Client: A tyrosine sits on a helix at this site on the HTH-type transcriptional regulator yjdC from Tsukamurella, with lysines nearby. I have a 63-residue minibinder for it.

Target: MDADQQRVAVLEAAEKLFYGKGIQAVGMDEIRAAAGVSLKAIYRLFPSKDALVAEVLAIRDRRWTDGLHKYVDRARGPEERVLAVFDWLDEMFAENDFRGCSFINSYGELGATSPTVAEAAQHNKSCYQDELSALVADAGLPERVAVQIGLLTEGALATAAILGPEGVVDGARQAARVLMGAQQEATPAP

Starting binder: GMTRAELEDLLQDLEEMRTVIIQVIAQEEAEGKPFAIDEIAELKRILPKVEEEMAQTRAALGL

Structure prediction before any mutation:
């Protein structure tokens, strides 16, 4: 296995183990064994567990952004682009191993003690909110709708993780449609 | 069994692993980064196992 193949194997093993077991519970020796690399190799690639955690969260961040953009690009109008996150959540919640948002989970575990985790979670949520604000503005809707849909997204992620995903996205999508429709009706002509 | 060449390769790999463990412990103790306490504790649990396997490998080589 060359160094690029070892790097991929380590990141895949770390991502799976961190997500499945939490970050604190998973050591570098467990990761290197799952990846099939030596202890020398993993520390050459990632000089600390903190460095590896940073890279894994960066991968999860890119996956979130790419997944959202797939559905935004497929949407046929500005209102459907605002709702695109719910199509992404449907795909995410259908995964057999879904157990919540990596950023909600890791922030709850380590946000108070790891700047790496806190900053990655803040970056992910801040970037999503900024994108949602742009989509809502393009639909001619006020910023408060972006805030409200952001809250629905976060509530759906947490609820599906704790109570299971059944009906969660449908409920959040329907609430978002109500919020969007209320803006179009809020100022009737006199 | 392992050939002599295979035992010599194993011993070299174990010596490198021991070196990495010692270096990382020293670095983490000096820097105090997040996860350092648990990472150091894990490596301190691994180190005697590596040293035991080195001793067994050296014995098999007649060293």
């Amino acid at each position: 296995m060359d160094a690029d193949q070892q790097r991929v194997a380590v990141l895949e093993a770390a991502e799976k183990l961190f997500y499945g077991k939490g970050i604190q519970a998973v050591g570098m020796d467990e990761i290197r064994a799952a990846a099939g690399v030596s202890l020398k190799a993993i520390y050459r690639l990632f000089p600390s567990k903190d460095a590896l955690v940073a890279e894994v969260l960066a991968i999860r961040d890119r996956r979130w952004t790419d997944g959202l953009h797939k559905y935004v690009d497929r949407a046929r109008g500005p209102e459907e682009r605002v709702l695109a996150v719910f199509d992404w959540l449907d795909e995410m919640f259908a995964e057999n191993d879904f157990r919540g948002c990596s950023f909600i989970n890791s922030y709850g575990e380590l946000g108070a003690t790891s700047p790496t985790v806190a900053e990655a979670a803040q970056h992910n949520k801040s970037c999503y909110q900024d994108e949602l604000s742009a989509l809502v503005a393009d639909a001619g809707l006020p910023e408060r709708v972006a805030v409200q849909i952001g809250l629905l997204t976060e509530g759906a992620l947490a609820t599906a993780a704790i109570l299971g995903p059944e009906g969660v996205v449908d409920g959040a999508r329907q609430a978002a449609r109500v919020l969007m429709g209320a803006q179009q009706e809020a100022t009737p002509a006199p | 069994g392992m050939t002599r060449a295979e035992l010599e390769d194993l011993l070299q790999d174990l010596e490198e692993m021991r070196t990495v463990i010692i270096q990382v412990i020293a670095q983490e103790e000096a820097e105090g980064k997040p996860f350092a306490i648990d990472e150091i504790a894990e490596l301190k649990r691994i180190l005697p196992k590596v040293e035991e396997e080195m001793a067994q490998t050296r014995a098999a080589l007649g060293l």

Consultant: Every structure and outcome here is computed rather than measured, with effects judged by comparing predicted interfaces. Each variant is built on the best design so far, the incumbent, and compared with it.

Client: Binder Ile21 rests against target Leu39, while binder Glu39 hydrogen-bonds to the target's Tyr43 and Lys49 backbone. Any binding penalty from I21M/E39K?

Consultant: Yes, a large predicted penalty, and the binder has no reliable placement. Lysine cannot accept hydrogen bonds and may repel target Lys49, though the methionine could contribute.

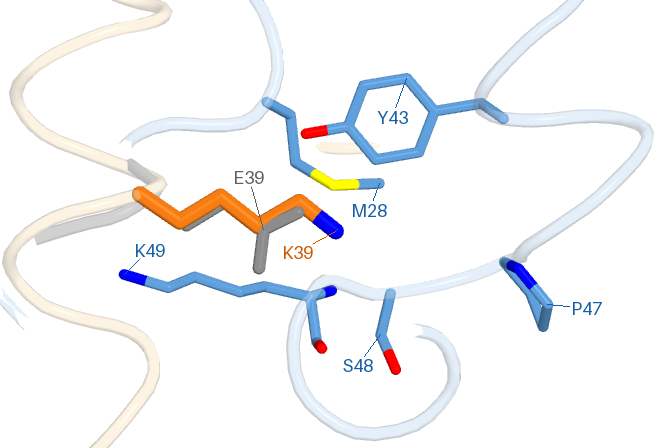
E39K overlaid on the earlier pose near target Tyr43 and Lys49, with the old side chain gray, the new one orange and target residues blue. Dashes in these pictures mark polar contacts in a single prediction; the text follows the consensus of the predictions, so the two can differ.

Client: Binder Leu43 also touches target Tyr43. Would E39Q/L43Y bind better or worse than the incumbent?

Consultant: Worse, as modelled, with an uncertain position. Glutamine keeps hydrogen bonding but drops the charge, and the binder's new tyrosine may crowd the target's.

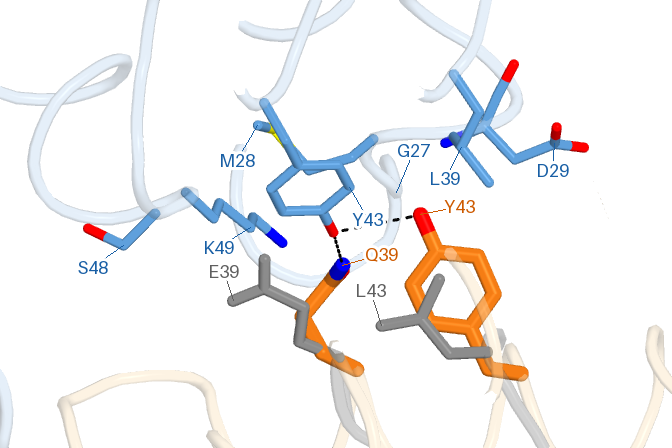
E39Q/L43Y with target Met28, Tyr43 and Lys49.

Client: Binder Glu16, on the first helix, forms a salt bridge with target Lys40. Can you tell me whether E16P/E39M damages the interface?

Consultant: Yes, predicted binding suffers badly, and no dependable arrangement emerges. Both carboxylates disappear, and proline probably disturbs the helix.

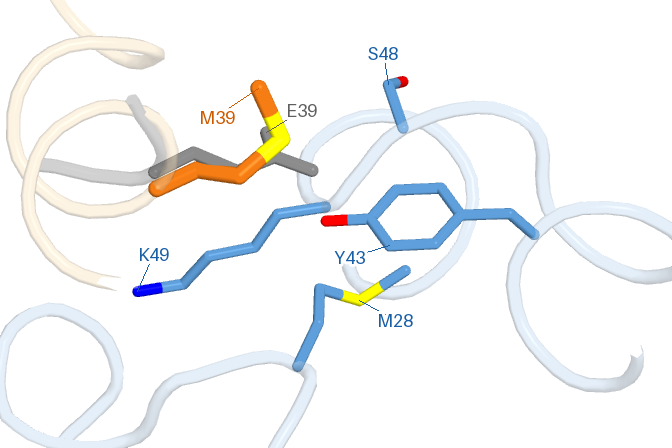
E39M overlaid on the earlier pose beside target Tyr43 and Lys49.

Client: E16Y/E39D alters the same partners of target Lys40 and Tyr43. Does it outperform the incumbent?

Consultant: No, it is predicted to underperform, with its contacts unresolved. Aspartate may be too short for glutamate's hydrogen bonds, and tyrosine cannot form a salt bridge.

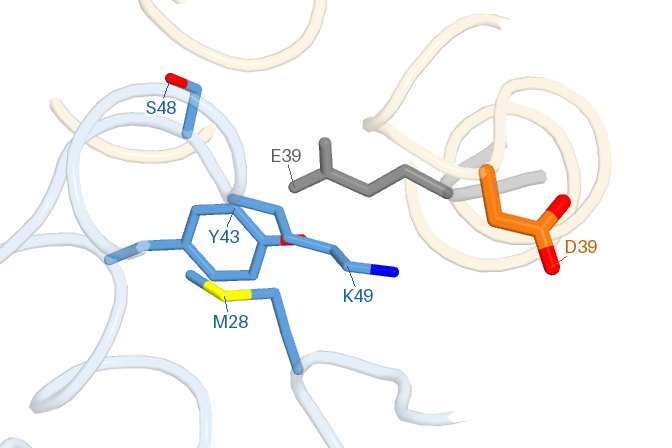
E39D near target Tyr43, Ser48 and Lys49.

Client: Binder Glu28 grazes target Pro47 and Ser48, and binder Pro34 lies against target Asp50. Does E28L/P34E improve affinity?

Consultant: Yes, predicted affinity improves, making this the incumbent. Leu28 only brushes target Ser48, Glu34 meets target Thr113, and binder Glu42 stops packing against target Asp29. The Thr113 contact may help, but neither substitution is isolated.

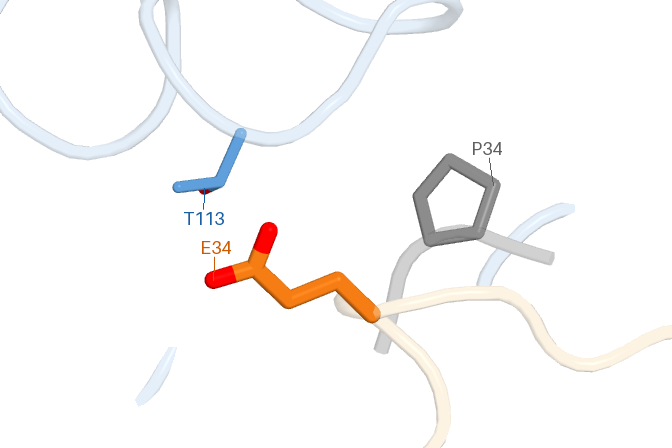
P34E beside target Thr113, with the old binder overlaid on the new pose.

Client: Binder Val24 sits against target Tyr43, and Glu34 now against target Thr113. Any penalty from V24A/E34K?

Consultant: Yes, a predicted penalty. Ala24 still reaches the tyrosine, but Lys34 finds no lasting partner. Thinner cover for the ring or the lost threonine contact could explain it.

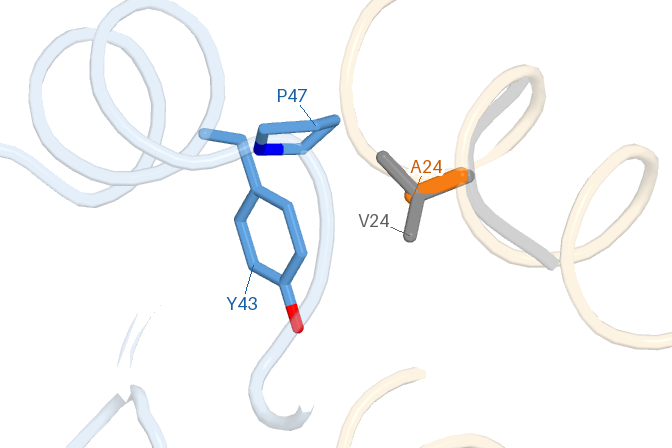
V24A with target Tyr43 and Pro47.

Client: Would E16L alone, replacing the salt-bridge partner of target Lys40, bind better or worse?

Consultant: Far worse, in the prediction. Leucine hardly reaches that lysine. Since nothing else is substituted, this is good evidence that the charge pair matters.

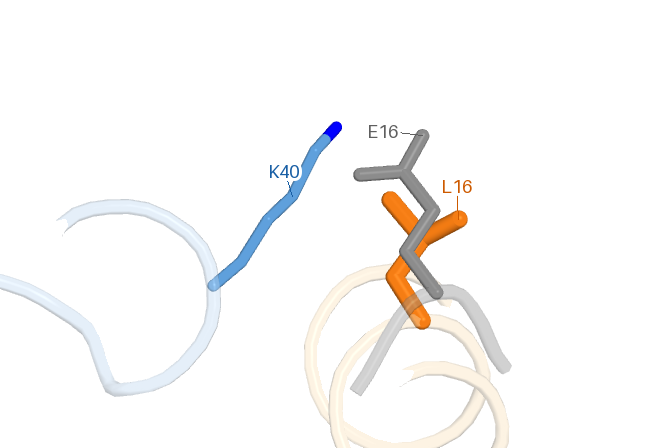
E16L beside target Lys40.

Client: Binder Val20 touches target Lys40 and Tyr43. Binder Glu42 touches target Gly27 and hydrogen-bonds to the Met28 backbone, near the like-charged Asp29. Does V20M/E42I damage the interface?

Consultant: No, predicted binding holds about level, so the incumbent stays. Met20 adds target Leu39, Ile42 loses steady contact, and binder Asp13 gains a salt bridge to target Lys40. Gains and losses may cancel.

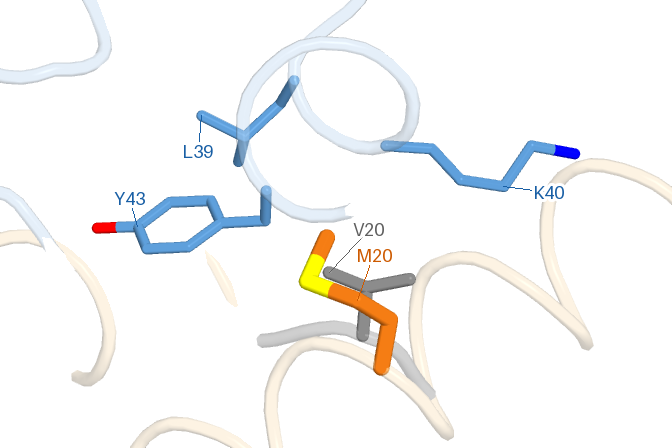
V20M among target Leu39, Lys40 and Tyr43.

Client: Binder Asp38 skims target Gln24, and binder Glu39 nestles among target Tyr43, Ser48 and Lys49. Is it correct that D38H/E39W outperforms the incumbent?

Consultant: No, it is computed to fall far short, without a trustworthy placement. Tryptophan is probably too bulky here and cannot reproduce the carboxylate's hydrogen bonds; histidine's share is unknown.

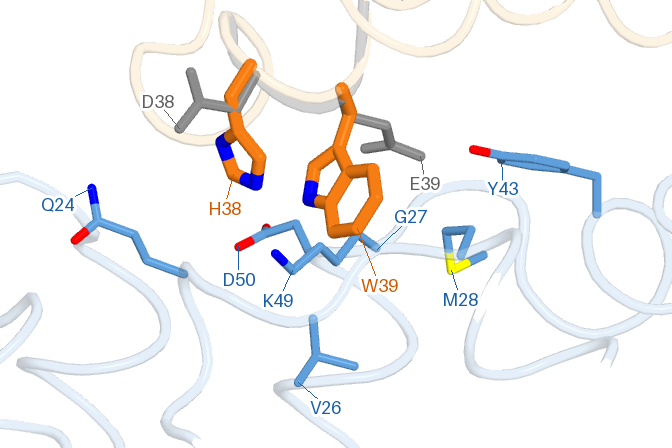
D38H/E39W overlaid on the earlier pose near target Gln24, Tyr43 and Lys49.

Client: Binder Glu16 pairs with target Lys40, and binder Ile46 leans on target Asp29. Does E16R/I46A improve affinity?

Consultant: No, predicted affinity drops sharply. Arg16 puts positive charge beside the lysine, and Ala46 has no consistent contact. Repulsion likely replaces attraction, perhaps compounded by lost packing.

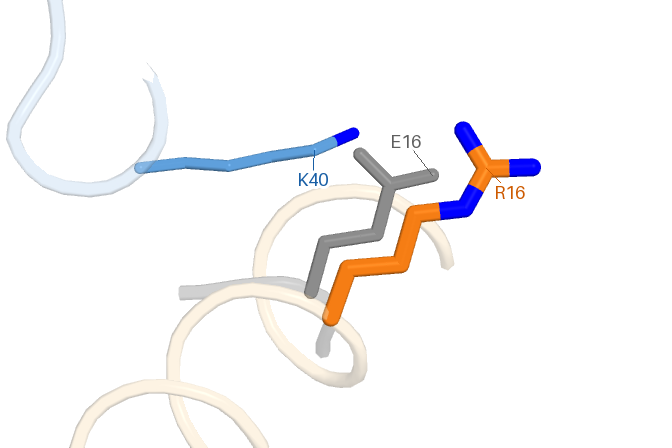
E16R beside target Lys40.

Client: Binder Gln27, on the first helix, has no stable target partner. Any penalty from Q27R?

Consultant: None; it is a predicted bonus, and the new incumbent. Arg27 lies against target Pro47 and hydrogen-bonds to its backbone. Arginine's greater length probably brings a donor within reach of the carbonyl.

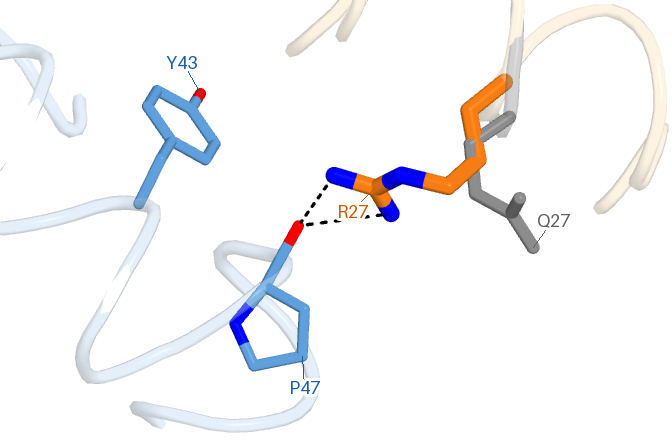
Q27R with target Tyr43 and Pro47.

Client: Binder Ile21 still contacts target Leu39, and binder Glu39 still bonds to target Tyr43 and Lys49. Would I21Y/E39V bind better or worse?

Consultant: Much worse, as modelled, and where it sits is unclear. Valine's side chain offers no hydrogen bonds, and tyrosine may be too large for position 21.

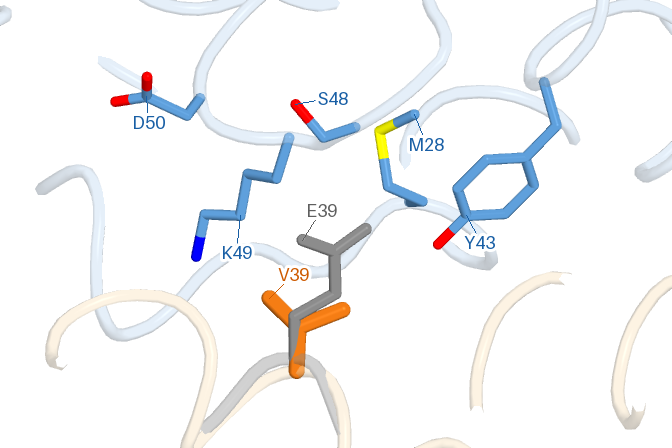
E39V overlaid on the earlier pose near target Tyr43 and Lys49.

Client: Binder Val24 and Leu43 both press against target Tyr43. Can you tell me whether V24Y/L43Y damages the interface?

Consultant: Yes, binding is expected to suffer greatly, and no convincing complex appears. Two added rings probably overcrowd the target's tyrosine.

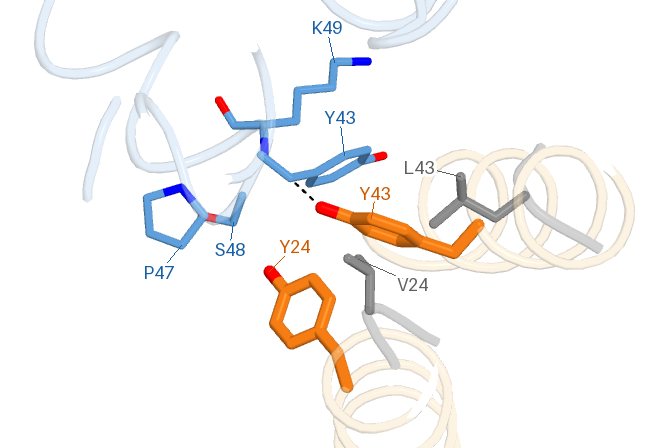
V24Y/L43Y around target Tyr43, Pro47 and Lys49.

Client: Binder Val20 now touches target Leu39, Lys40 and Tyr43, while binder Phe35 covers target Asp50 and Pro115. Does V20R/F35S outperform the incumbent?

Consultant: No, it is predicted to underperform by far. Arg20 keeps target Lys40 and Tyr43, but Ser35 merely grazes target Asp50. Binder Glu42 gains a hydrogen bond to the target's Asp29 backbone, and binder Ile46 reaches target Leu39. Losing the aromatic ring, or adding positive charge near the lysine, may outweigh those gains.

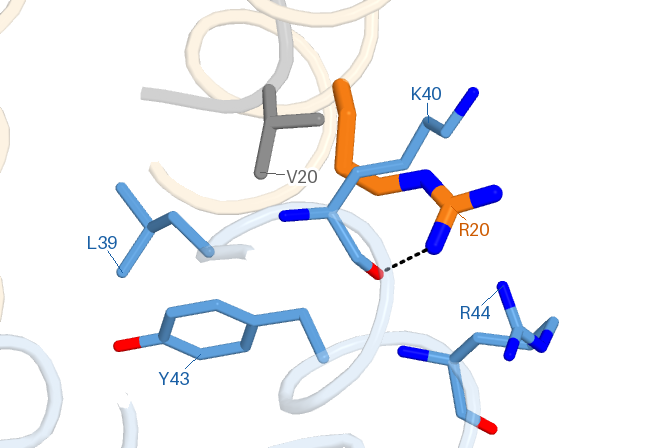
V20R among target Leu39, Lys40, Tyr43 and Arg44.

Client: Binder Met17 and Ile21 both rest on target Leu39. Does M17E/I21L improve affinity?

Consultant: Yes, predicted affinity improves, and both substitutions are kept. Glu17 only skims target Ser38, Leu39 and Lys40, and Leu21 only skims that leucine, so their own contacts hardly explain it. Binder Glu42 gains target Met28 packing and a hydrogen bond to the Asp29 backbone, while binder Ile46 gains target Leu39. The second helix may settle better, or the added negative charge may suit target Lys40.

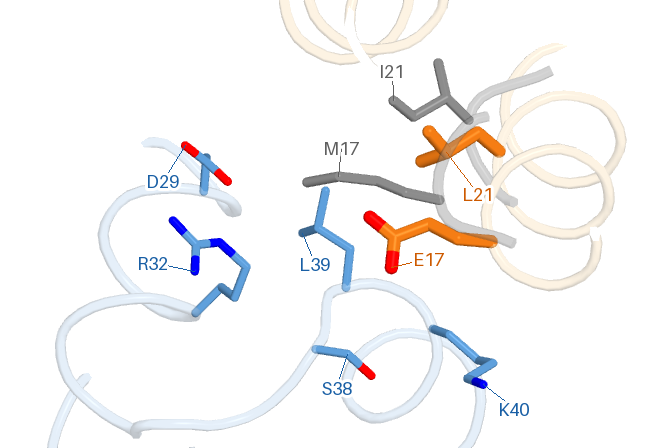
M17E/I21L near target Ser38, Leu39 and Lys40.

Client: Which design is best overall?

Consultant: The one carrying M17E/I21L/Q27R/E28L/P34E. Its interface is confidently modelled, and it is predicted to bind far better than the start.

Final binder: GMTRAELEDLLQDLEEERTVLIQVIARLEAEGKEFAIDEIAELKRILPKVEEEMAQTRAALGL

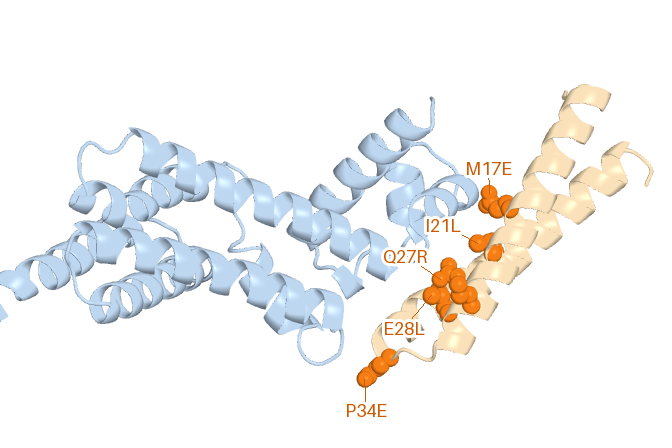
The final complex, with the target pale blue, the binder pale orange and side chains that differ from the start as orange spheres.

Client: What does this target want from a binder?

Consultant: The predictions favor glutamate at binder position 16, opposite target Lys40, with binder Asp13 joining it. They also favor glutamate at binder position 39, bonding to the target's Tyr43 and Lys49 backbone. Every replacement there, even aspartate, fares worse, although each comes with a second substitution.

Around that core they favor aliphatic side chains at binder positions 24 and 43 against target Tyr43, and arginine at 27 reaching the target's Pro47 backbone. Paired substitutions give weaker support to nonpolar residues at binder positions 20 and 46, phenylalanine at 35 and glutamate at 34. Binder Glu42 bonds to the target's backbone but appears replaceable when other contacts compensate.

They disfavor positive charge near target Lys40, extra rings around target Tyr43, and giving up binder Glu16 or Glu39.